User: The target is a MarR family transcriptional regulator from Bacillota, or possibly one domain of it: MKKTFLMAIYPYLLKQYNIMFETIQKKYQITQIEIDVLAFLANNPEYHHAQDIVNIRGISKAYVSCSLDKLVKRGLVERQVDNENRRCNCLFVTPYANELIKEIRAVQDNYNEIAYQGLSDQDKEQFNRLISQIYENLGGNNNE
The starting minibinder, 85 residues long, is: GSLASSPDLKTPEGREAALKEAAEGLEEILKNPDEYKLENIEALKELLEKAKNAKSPSEKRFALAAFYQEYNYAVATPKGKEYYH

Here is the predicted structure of the unmutated complex.
């Protein structure tokens, strides 16, 4: 195995993921970053702050903010004042986004089916354990 | 009767409509609770109670918005199904 495999292949895996959303991007006139932000909120309903998206998904604060403004303007995301910290807003996916989210999840399902083809459940568990260890070794929080 | 509608949570009428829909949605899930993850059912129950017992319009709006989002996630992630960040 080549010594740089991780650094060479990771960008390719991300590129293939993004390509699979090109039909959604055109159909809904939505960018990939907006898809990523919306999918994060929909798939992680316990997270309600823009900083959560920055910290966990590694998308820059400026891109997250710009994407959220567009999603809010289109009625796909709603901002509410955080009852526990009135200096920030909580983010909620609206029911108006339900069909778009369904299509996004279908693409995520297809990507995972293709990417993990031929791997057993044990293989997937071992892969997740190993990649999580690498993520933790690198600090996992400064990926910009 | 699904959570596909989008009542205006900024109005008292919208919040009452959303509360009714939330209760109906949870009732539907509870008809076959073994199809759903326990933690998702517990989250929905907690959020519905927070919405019913909210002390202010803003607290009620928050709980209802969270319920809608949690409901969408819960029905998409039955036992054996995951979505990640």
């Amino acid at each position: 195995m080549k010594k740089t495999f991780l650094m060479a292949i990771y960008p390719y895996l991300l590129k293939q993921y993004n390509i699979m959303f090109e039909t959604i991007q055109k159909k809904y006139q939505i960018t990939q970053i907006e898809i990523d932000v919306l999918a994060f909120l929909a798939n992680n309903p316990e997270y309600h702050h823009a900083q959560d998206i920055v910290n966990i998904r590694g998308i820059s604060k400026a891109y997250v903010s710009c994407s959220l403004d567009k999603l809010v303007k289109r009625g796909l995301v709603e901002r509410q004042v955080d009852n526990e910290n009135r200096r920030c807003n909580c983010l909620f996916v609206t029911p108006y986004a339900n069909e778009l989210i369904k299509e996004i999840r279908a693409v995520q399902d297809n990507y995972n089916e293709i990417a993990y083809q031929g791997l057993s459940d044990q293989d997937k568990e071992q892969f997740n354990r190993l990649i999580s260890q690498i993520y933790e070794n690198l600090g996992g929080n400064n990926n910009e | 009767g699904s959570l596909a509608s989008s009542p205006d949570l900024k109005t008292p009428e919208g919040r009452e409509a959303a509360l009714k829909e939330a209760a109906e949605g949870l009732e539907e899930i509870l008809k076959n609770p073994d199809e759903y993850k326990l933690e998702n059912i517990e989250a929905l129950k907690e959020l519905l109670e927070k919405a019913k017992n909210a002390k202010s319009p803003s607290e009620k709006r928050f709980a209802l918005a969270a319920f809608y989002q949690e409901y969408n996630y819960a029905v998409a992630t039955p036992k054996g199904k995951e979505y990640y960040h």
Where do they meet?

Advisor: The binder's third helix lies across the target's strand residues Glu78, Gln80, Phe92 and Val93, and beside its Pro45 and Pro95. The binder's C-terminal loop reaches the target's Phe40, Asn43, Ile56, Arg105 and Asp109. Every structure and binding change here is computed, with nothing measured in a lab. Each round mutates the baseline, the best design so far.

User: Can the binder's Ser58→Ala variant out-bind the starting design?

Advisor: No, it is predicted to tie, so the baseline stays. Either side chain, on the third helix, only grazes the target's Gln80 and Asn83, so the hydroxyl seems to add little here.

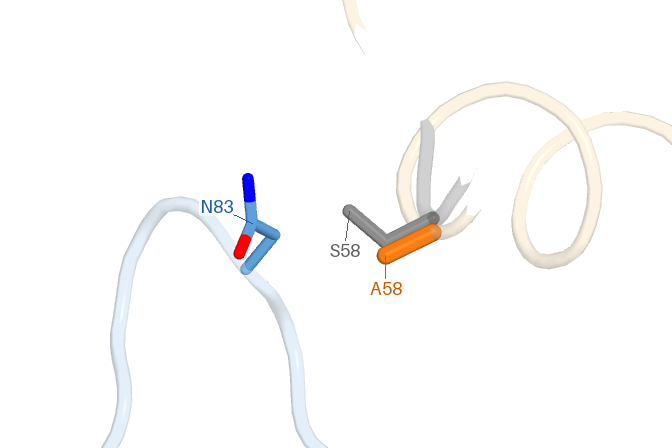
Ser58→Ala near the target's Asn83, with the old side chain gray, the new one orange and target residues blue. In every panel, a dashed line is a polar contact in that particular model; only those that persist from model to model count as bonds in the text.

User: Explain what Phe62→Tyr with Tyr73→Asn does to binding.

Advisor: The pair severely impairs predicted binding, leaving no reliable pose. Both sit on the third helix. Phe62 rests against the target's Cys90 and Phe92 and bonds through its backbone to Gln80, while Tyr73 covers the target's Asn43 and Pro45. An added hydroxyl at 62 or a lost ring at 73 could be responsible.

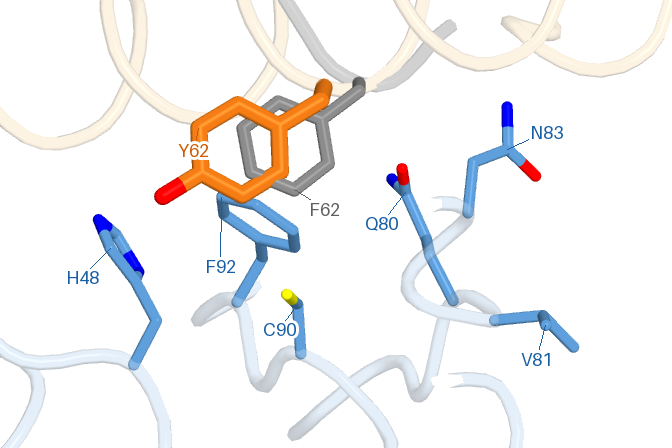
Phe62→Tyr among target residues including Gln80, Cys90 and Phe92.

User: Does Ala76→Gly tend to improve or spoil binding?

Advisor: It spoils it badly in the prediction, and the binder's placement becomes uncertain. Ala76 presses its methyl against the target's Arg105. Glycine removes that group and may also loosen the helix.

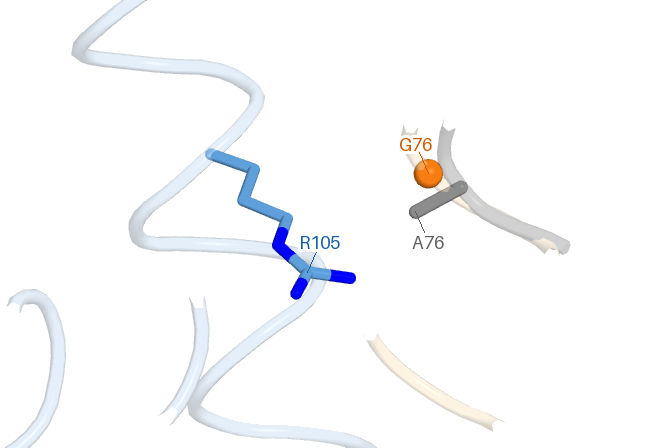
Ala76→Gly beside the target's Arg105.

User: True or false: Glu70→Asp would boost affinity.

Advisor: False; predicted affinity drops sharply, with no dependable pose. Glu70, on the same helix, only brushes the target's Pro45, so the contacts don't explain the loss. Aspartate keeps the charge but is shorter and less comfortable in a helix, which may matter.

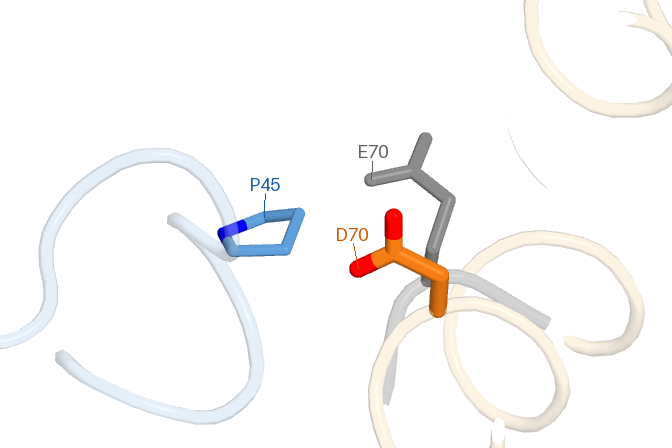
Glu70→Asp near the target's Pro45.

User: Does Ala76→Thr improve binding, or is it a liability?

Advisor: It's a major predicted liability, with no convincing complex. Threonine is branched and may crowd the target's Arg105 where alanine fits. Like glycine, it also favors a helix less than alanine does, which could account for both results.

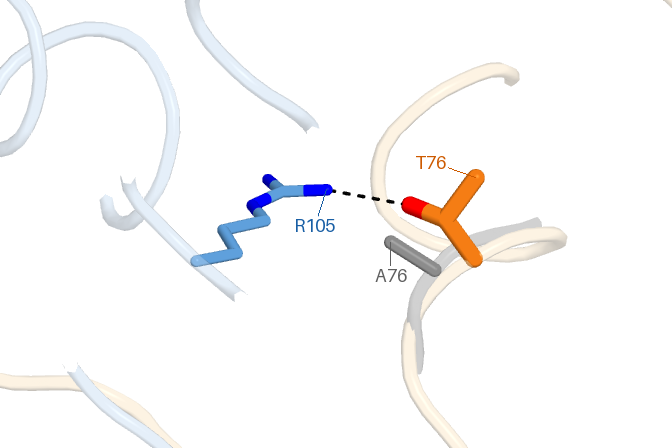
Ala76→Thr beside the target's Arg105.

User: Would you keep the Gln69→Phe variant or drop it?

Advisor: Drop it; modelled binding suffers greatly and the pose is unresolved. From the third helix, Gln69 hydrogen-bonds to the backbone of the target's Leu41 and Val93 and nestles against Pro45 and Val93. A phenyl ring cannot supply those bonds.

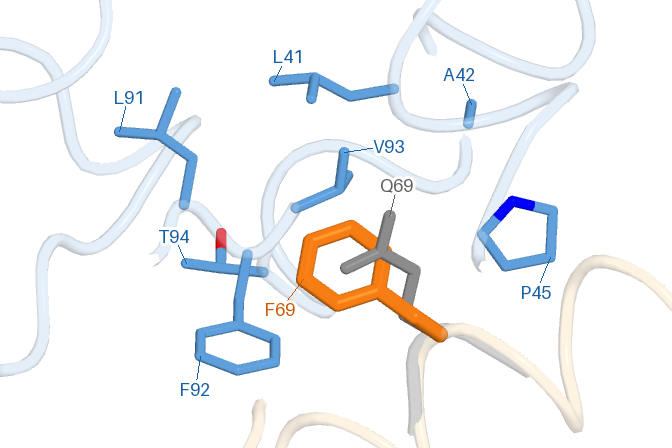
Gln69→Phe overlaid on the baseline's pose, near the target's Leu41, Pro45 and Val93.

User: Can Gln69→Leu out-bind the baseline?

Advisor: No, it is predicted to fall far short, without a trustworthy pose. Leucine is close to glutamine in size, which suggests that losing the amide's bonds to the target's backbone matters more than bulk.

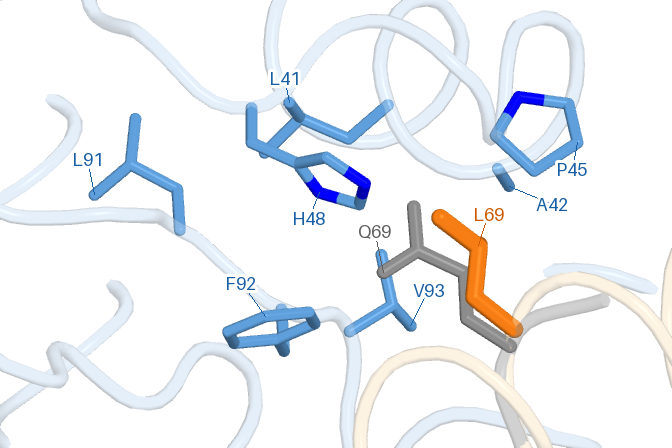
Gln69→Leu overlaid on the baseline's pose, near the target's Leu41, Pro45 and Val93.

User: What do Ser5→Phe and Glu59→Val do together?

Advisor: They leave predicted binding about unchanged, and neither is carried forward. Position 5, in the binder's N-terminal loop, skims the target's Pro95 before and after. Helical position 59 does the same with the target's Asn83. Neither hydrophobic replacement finds much surface to cover.

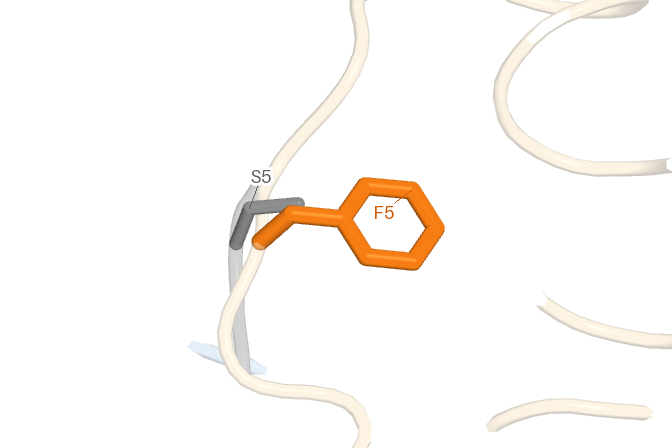
Ser5→Phe, with no target residue close enough to be drawn.

User: Do Tyr73→Asp and Tyr83→Trp tend to help or spoil binding?

Advisor: Together they are predicted to spoil it severely, and no clear pose emerges. Aspartate removes the ring covering the target's Asn43 and Pro45. The binder's Tyr83, in its C-terminal loop, lies against the target's Asn43, Arg105 and Asp109 and hydrogen-bonds to Asp109. Tryptophan is larger and lacks the hydroxyl. Either change could cause the loss.

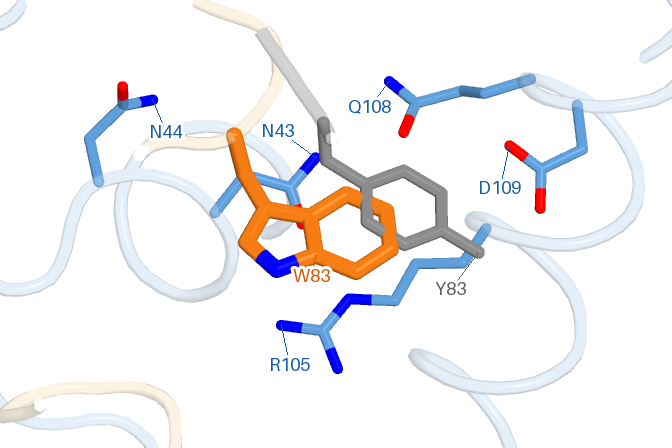
Tyr83→Trp among target residues including Asn43, Arg105 and Asp109.

User: True or false: Phe62→Met with Tyr84→Ile would raise affinity.

Advisor: False; computed affinity falls steeply, and the binding mode is uncertain. Methionine replaces the ring against the target's Cys90 and Phe92 with a flexible chain. Tyr84 has only glancing contact with the target's Asn43 and Asn44, though isoleucine might reshape the binder's loop. The two effects can't be separated.

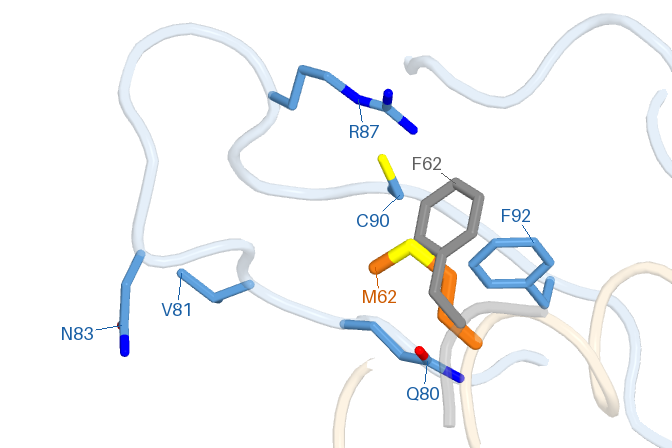
Phe62→Met among target residues including Gln80, Cys90 and Phe92.

User: Is Gln69→Trp an improvement or a liability?

Advisor: It's a serious liability in the prediction, which gives no credible pose. The bulky indole probably cannot reproduce the amide's bonds to the backbone of the target's Leu41 and Val93.

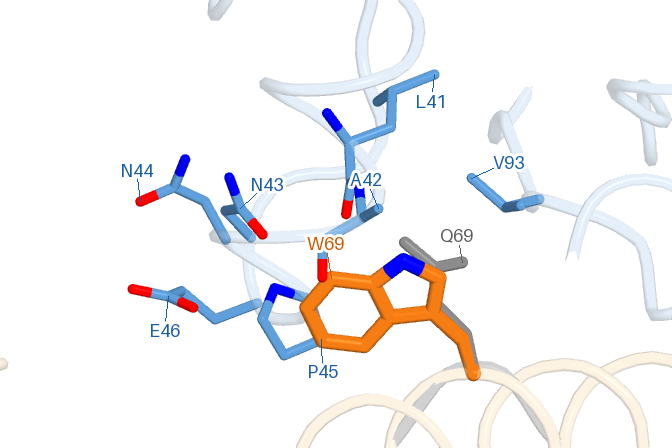
Gln69→Trp overlaid on the baseline's pose, near the target's Leu41, Pro45 and Val93.

User: Would you keep or drop Ala65→Met with Gln69→Leu?

Advisor: Drop it; predicted binding suffers, though less than with Leu69 alone. Leu69 still touches the target's Pro45 and Val93 but loses both backbone bonds. One helical turn away, Met65 keeps alanine's contact with the target's Phe92 and extends to Glu78. The binder's Tyr84 also gains hydrogen bonds to the target's Asn43 and Asn112. Methionine appears to offset part of leucine's cost.

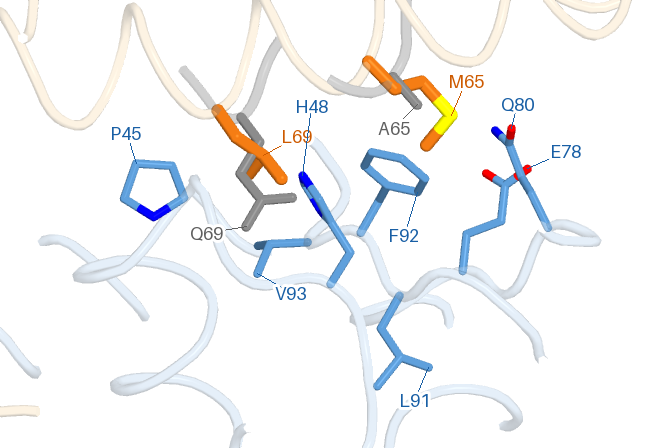
Gln69→Leu and Ala65→Met near the target's Pro45, Glu78, Phe92 and Val93.

User: Can Lys81→Arg out-bind the baseline?

Advisor: No, it falls far short in the prediction, with no settled pose. Lys81, in the binder's C-terminal loop, forms a salt bridge with the target's Asp109. Arginine keeps the charge, so its broader tip may be a poor fit, but the contacts don't establish that.

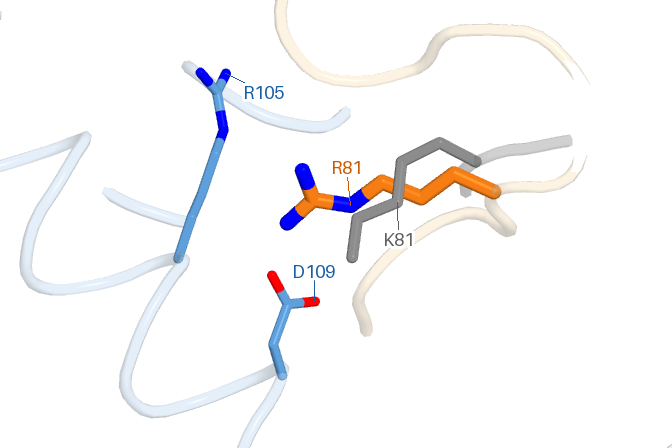
Lys81→Arg near the target's Arg105 and Asp109.

User: Explain what Phe62→Asn does to binding.

Advisor: It enhances predicted binding and becomes the baseline. Asn62 gives up phenylalanine's contact with the target's Cys90 and its backbone bond to Gln80. It still touches Phe92 and now hydrogen-bonds to the backbone of the target's Val81. The binder's Arg61 also gains a bond to the target's Gln80. A small amide seems to suit the exposed backbone of this strand better than a ring does.

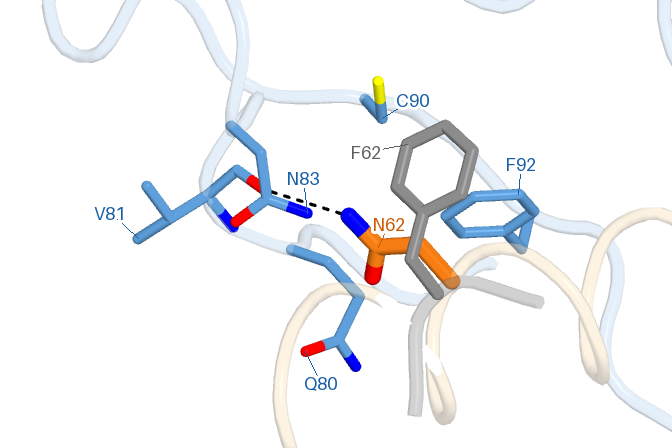
Phe62→Asn among target residues including Gln80, Val81 and Phe92.

User: Do Gln69→Asn and His85→Phe tend to improve or spoil binding?

Advisor: The pair is predicted to improve it, and both are carried forward. Asn69 does what Gln69 does in the current baseline, contacting the target's Phe92 and Val93 and bonding to Val93's backbone. Unlike the hydrophobic replacements, it keeps an amide.

At the binder's C-terminus, Phe85 loses histidine's hydrogen bonds to the target's Asn44 and Arg57. It lies against Phe40, Ile56 and Arg57, a largely hydrophobic patch that plausibly suits it, and its backbone bonds to the target's Asn43 and Gln108. The binder's Tyr84 gains a backbone bond to the target's Asn44, while Arg61 loses its bond to Gln80. Neither mutation can be credited alone.

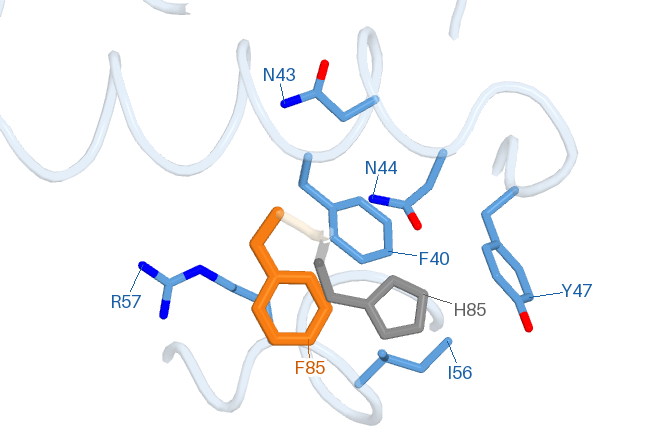
His85→Phe among target residues including Phe40, Asn44, Ile56 and Arg57.

User: True or false: Glu70→Arg would boost affinity.

Advisor: True, predicted affinity goes up, making this the baseline. Arginine settles against the target's Pro45, which glutamate only brushes. The binder's Arg61 regains its bond to the target's Gln80, while the binder's Asn72 loses one to Arg105. Given the aspartate result, a long, helix-friendly side chain seems useful here. Positive charge might also suit the target's nearby Glu46, though no salt bridge appears.

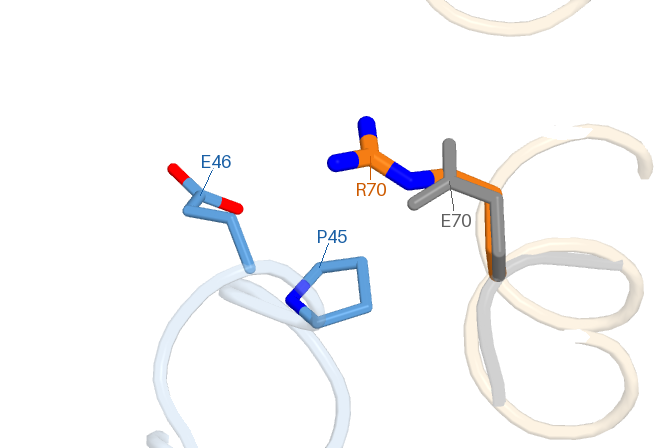
Glu70→Arg beside the target's Pro45 and Glu46.

User: Do Ser2→Pro and Ala65→Ser improve binding, or are they a liability?

Advisor: Together they improve modelled binding and join the baseline. Position 2, in the N-terminal loop, has no lasting target contact either way. Ser65 keeps alanine's contact with the target's Phe92 and adds a hydrogen bond to Gln80. The binder's Asn62 leaves Phe92 and gains bonds to the target's Gln80 and the backbone of Asn83. Meanwhile, the binder's Ser58 and Arg61 lose bonds to Asn83 and Gln80, respectively. This rearranged polar network may explain the gain, but Pro2 could contribute indirectly.

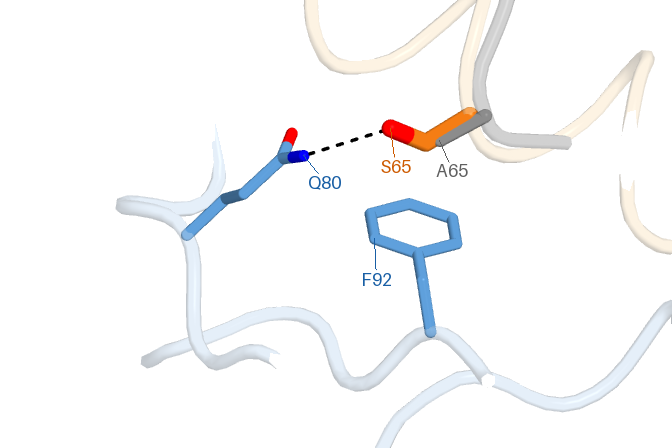
Ala65→Ser beside the target's Gln80 and Phe92.

User: Would you keep or drop Ser6→Tyr with Tyr68→Trp?

Advisor: Either way; predicted binding hardly shifts, so the baseline stays. Loop position 6 touches the target's Pro95 as serine or tyrosine. On the third helix, Trp68 loses tyrosine's contact with Pro95 and its hydrogen bond to the target's Asn98, while the binder's Ser56 gains a bond to the target's Asn83. The lost contacts may be dispensable, or the changes may cancel.

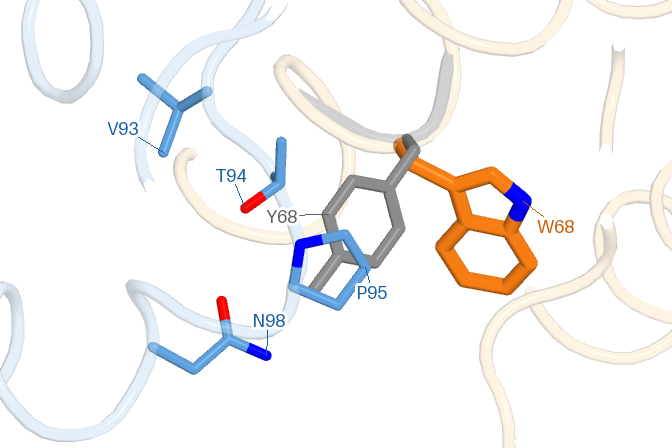
Tyr68→Trp near target residues including Pro95 and Asn98.

User: Which design comes out best?

Advisor: The one carrying Ser2→Pro, Phe62→Asn, Ala65→Ser, Gln69→Asn, Glu70→Arg and His85→Phe. It is predicted to bind far better than the start, with a confidently modelled interface.
Its sequence is: GPLASSPDLKTPEGREAALKEAAEGLEEILKNPDEYKLENIEALKELLEKAKNAKSPSEKRNALSAFYNRYNYAVATPKGKEYYF

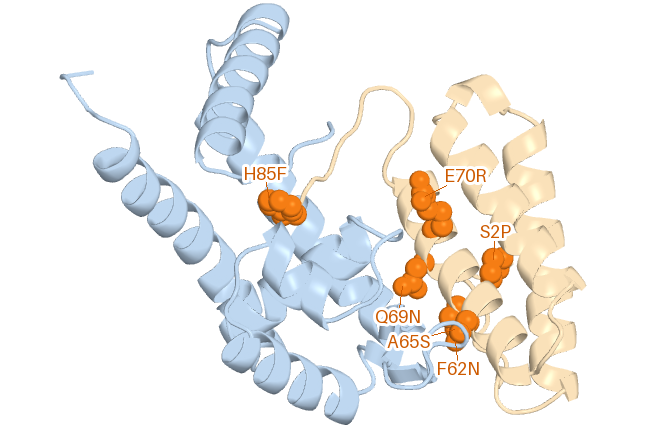
The final complex, with the target pale blue, the binder pale orange and side chains that differ from the start as orange spheres.

User: What does this target want from a binder?

Advisor: The predictions favor small polar side chains facing the target's strands. That means asparagine at binder position 62, bonding to the target's Gln80, Val81 and Asn83, and an amide at 69, bonding to Val93's backbone. Serine at 65 fits this network, though it is only tested in a pair. Further along, they favor arginine at 70 against the target's Pro45, alanine at 76 against Arg105 and lysine at 81 opposite Asp109.

The best design also keeps the binder's Tyr73 over the target's Pro45 and its Tyr83 bonded to Asp109, and places Phe85 against the target's Phe40 and Ile56. Support for these three rings comes from paired mutations, so it is less certain.

The predictions argue against hydrophobic residues at binder position 69, aspartate at 70, glycine or threonine at 76 and arginine at 81. The changes tried at 5, 6, 58, 59 and 68 offer no predicted gain.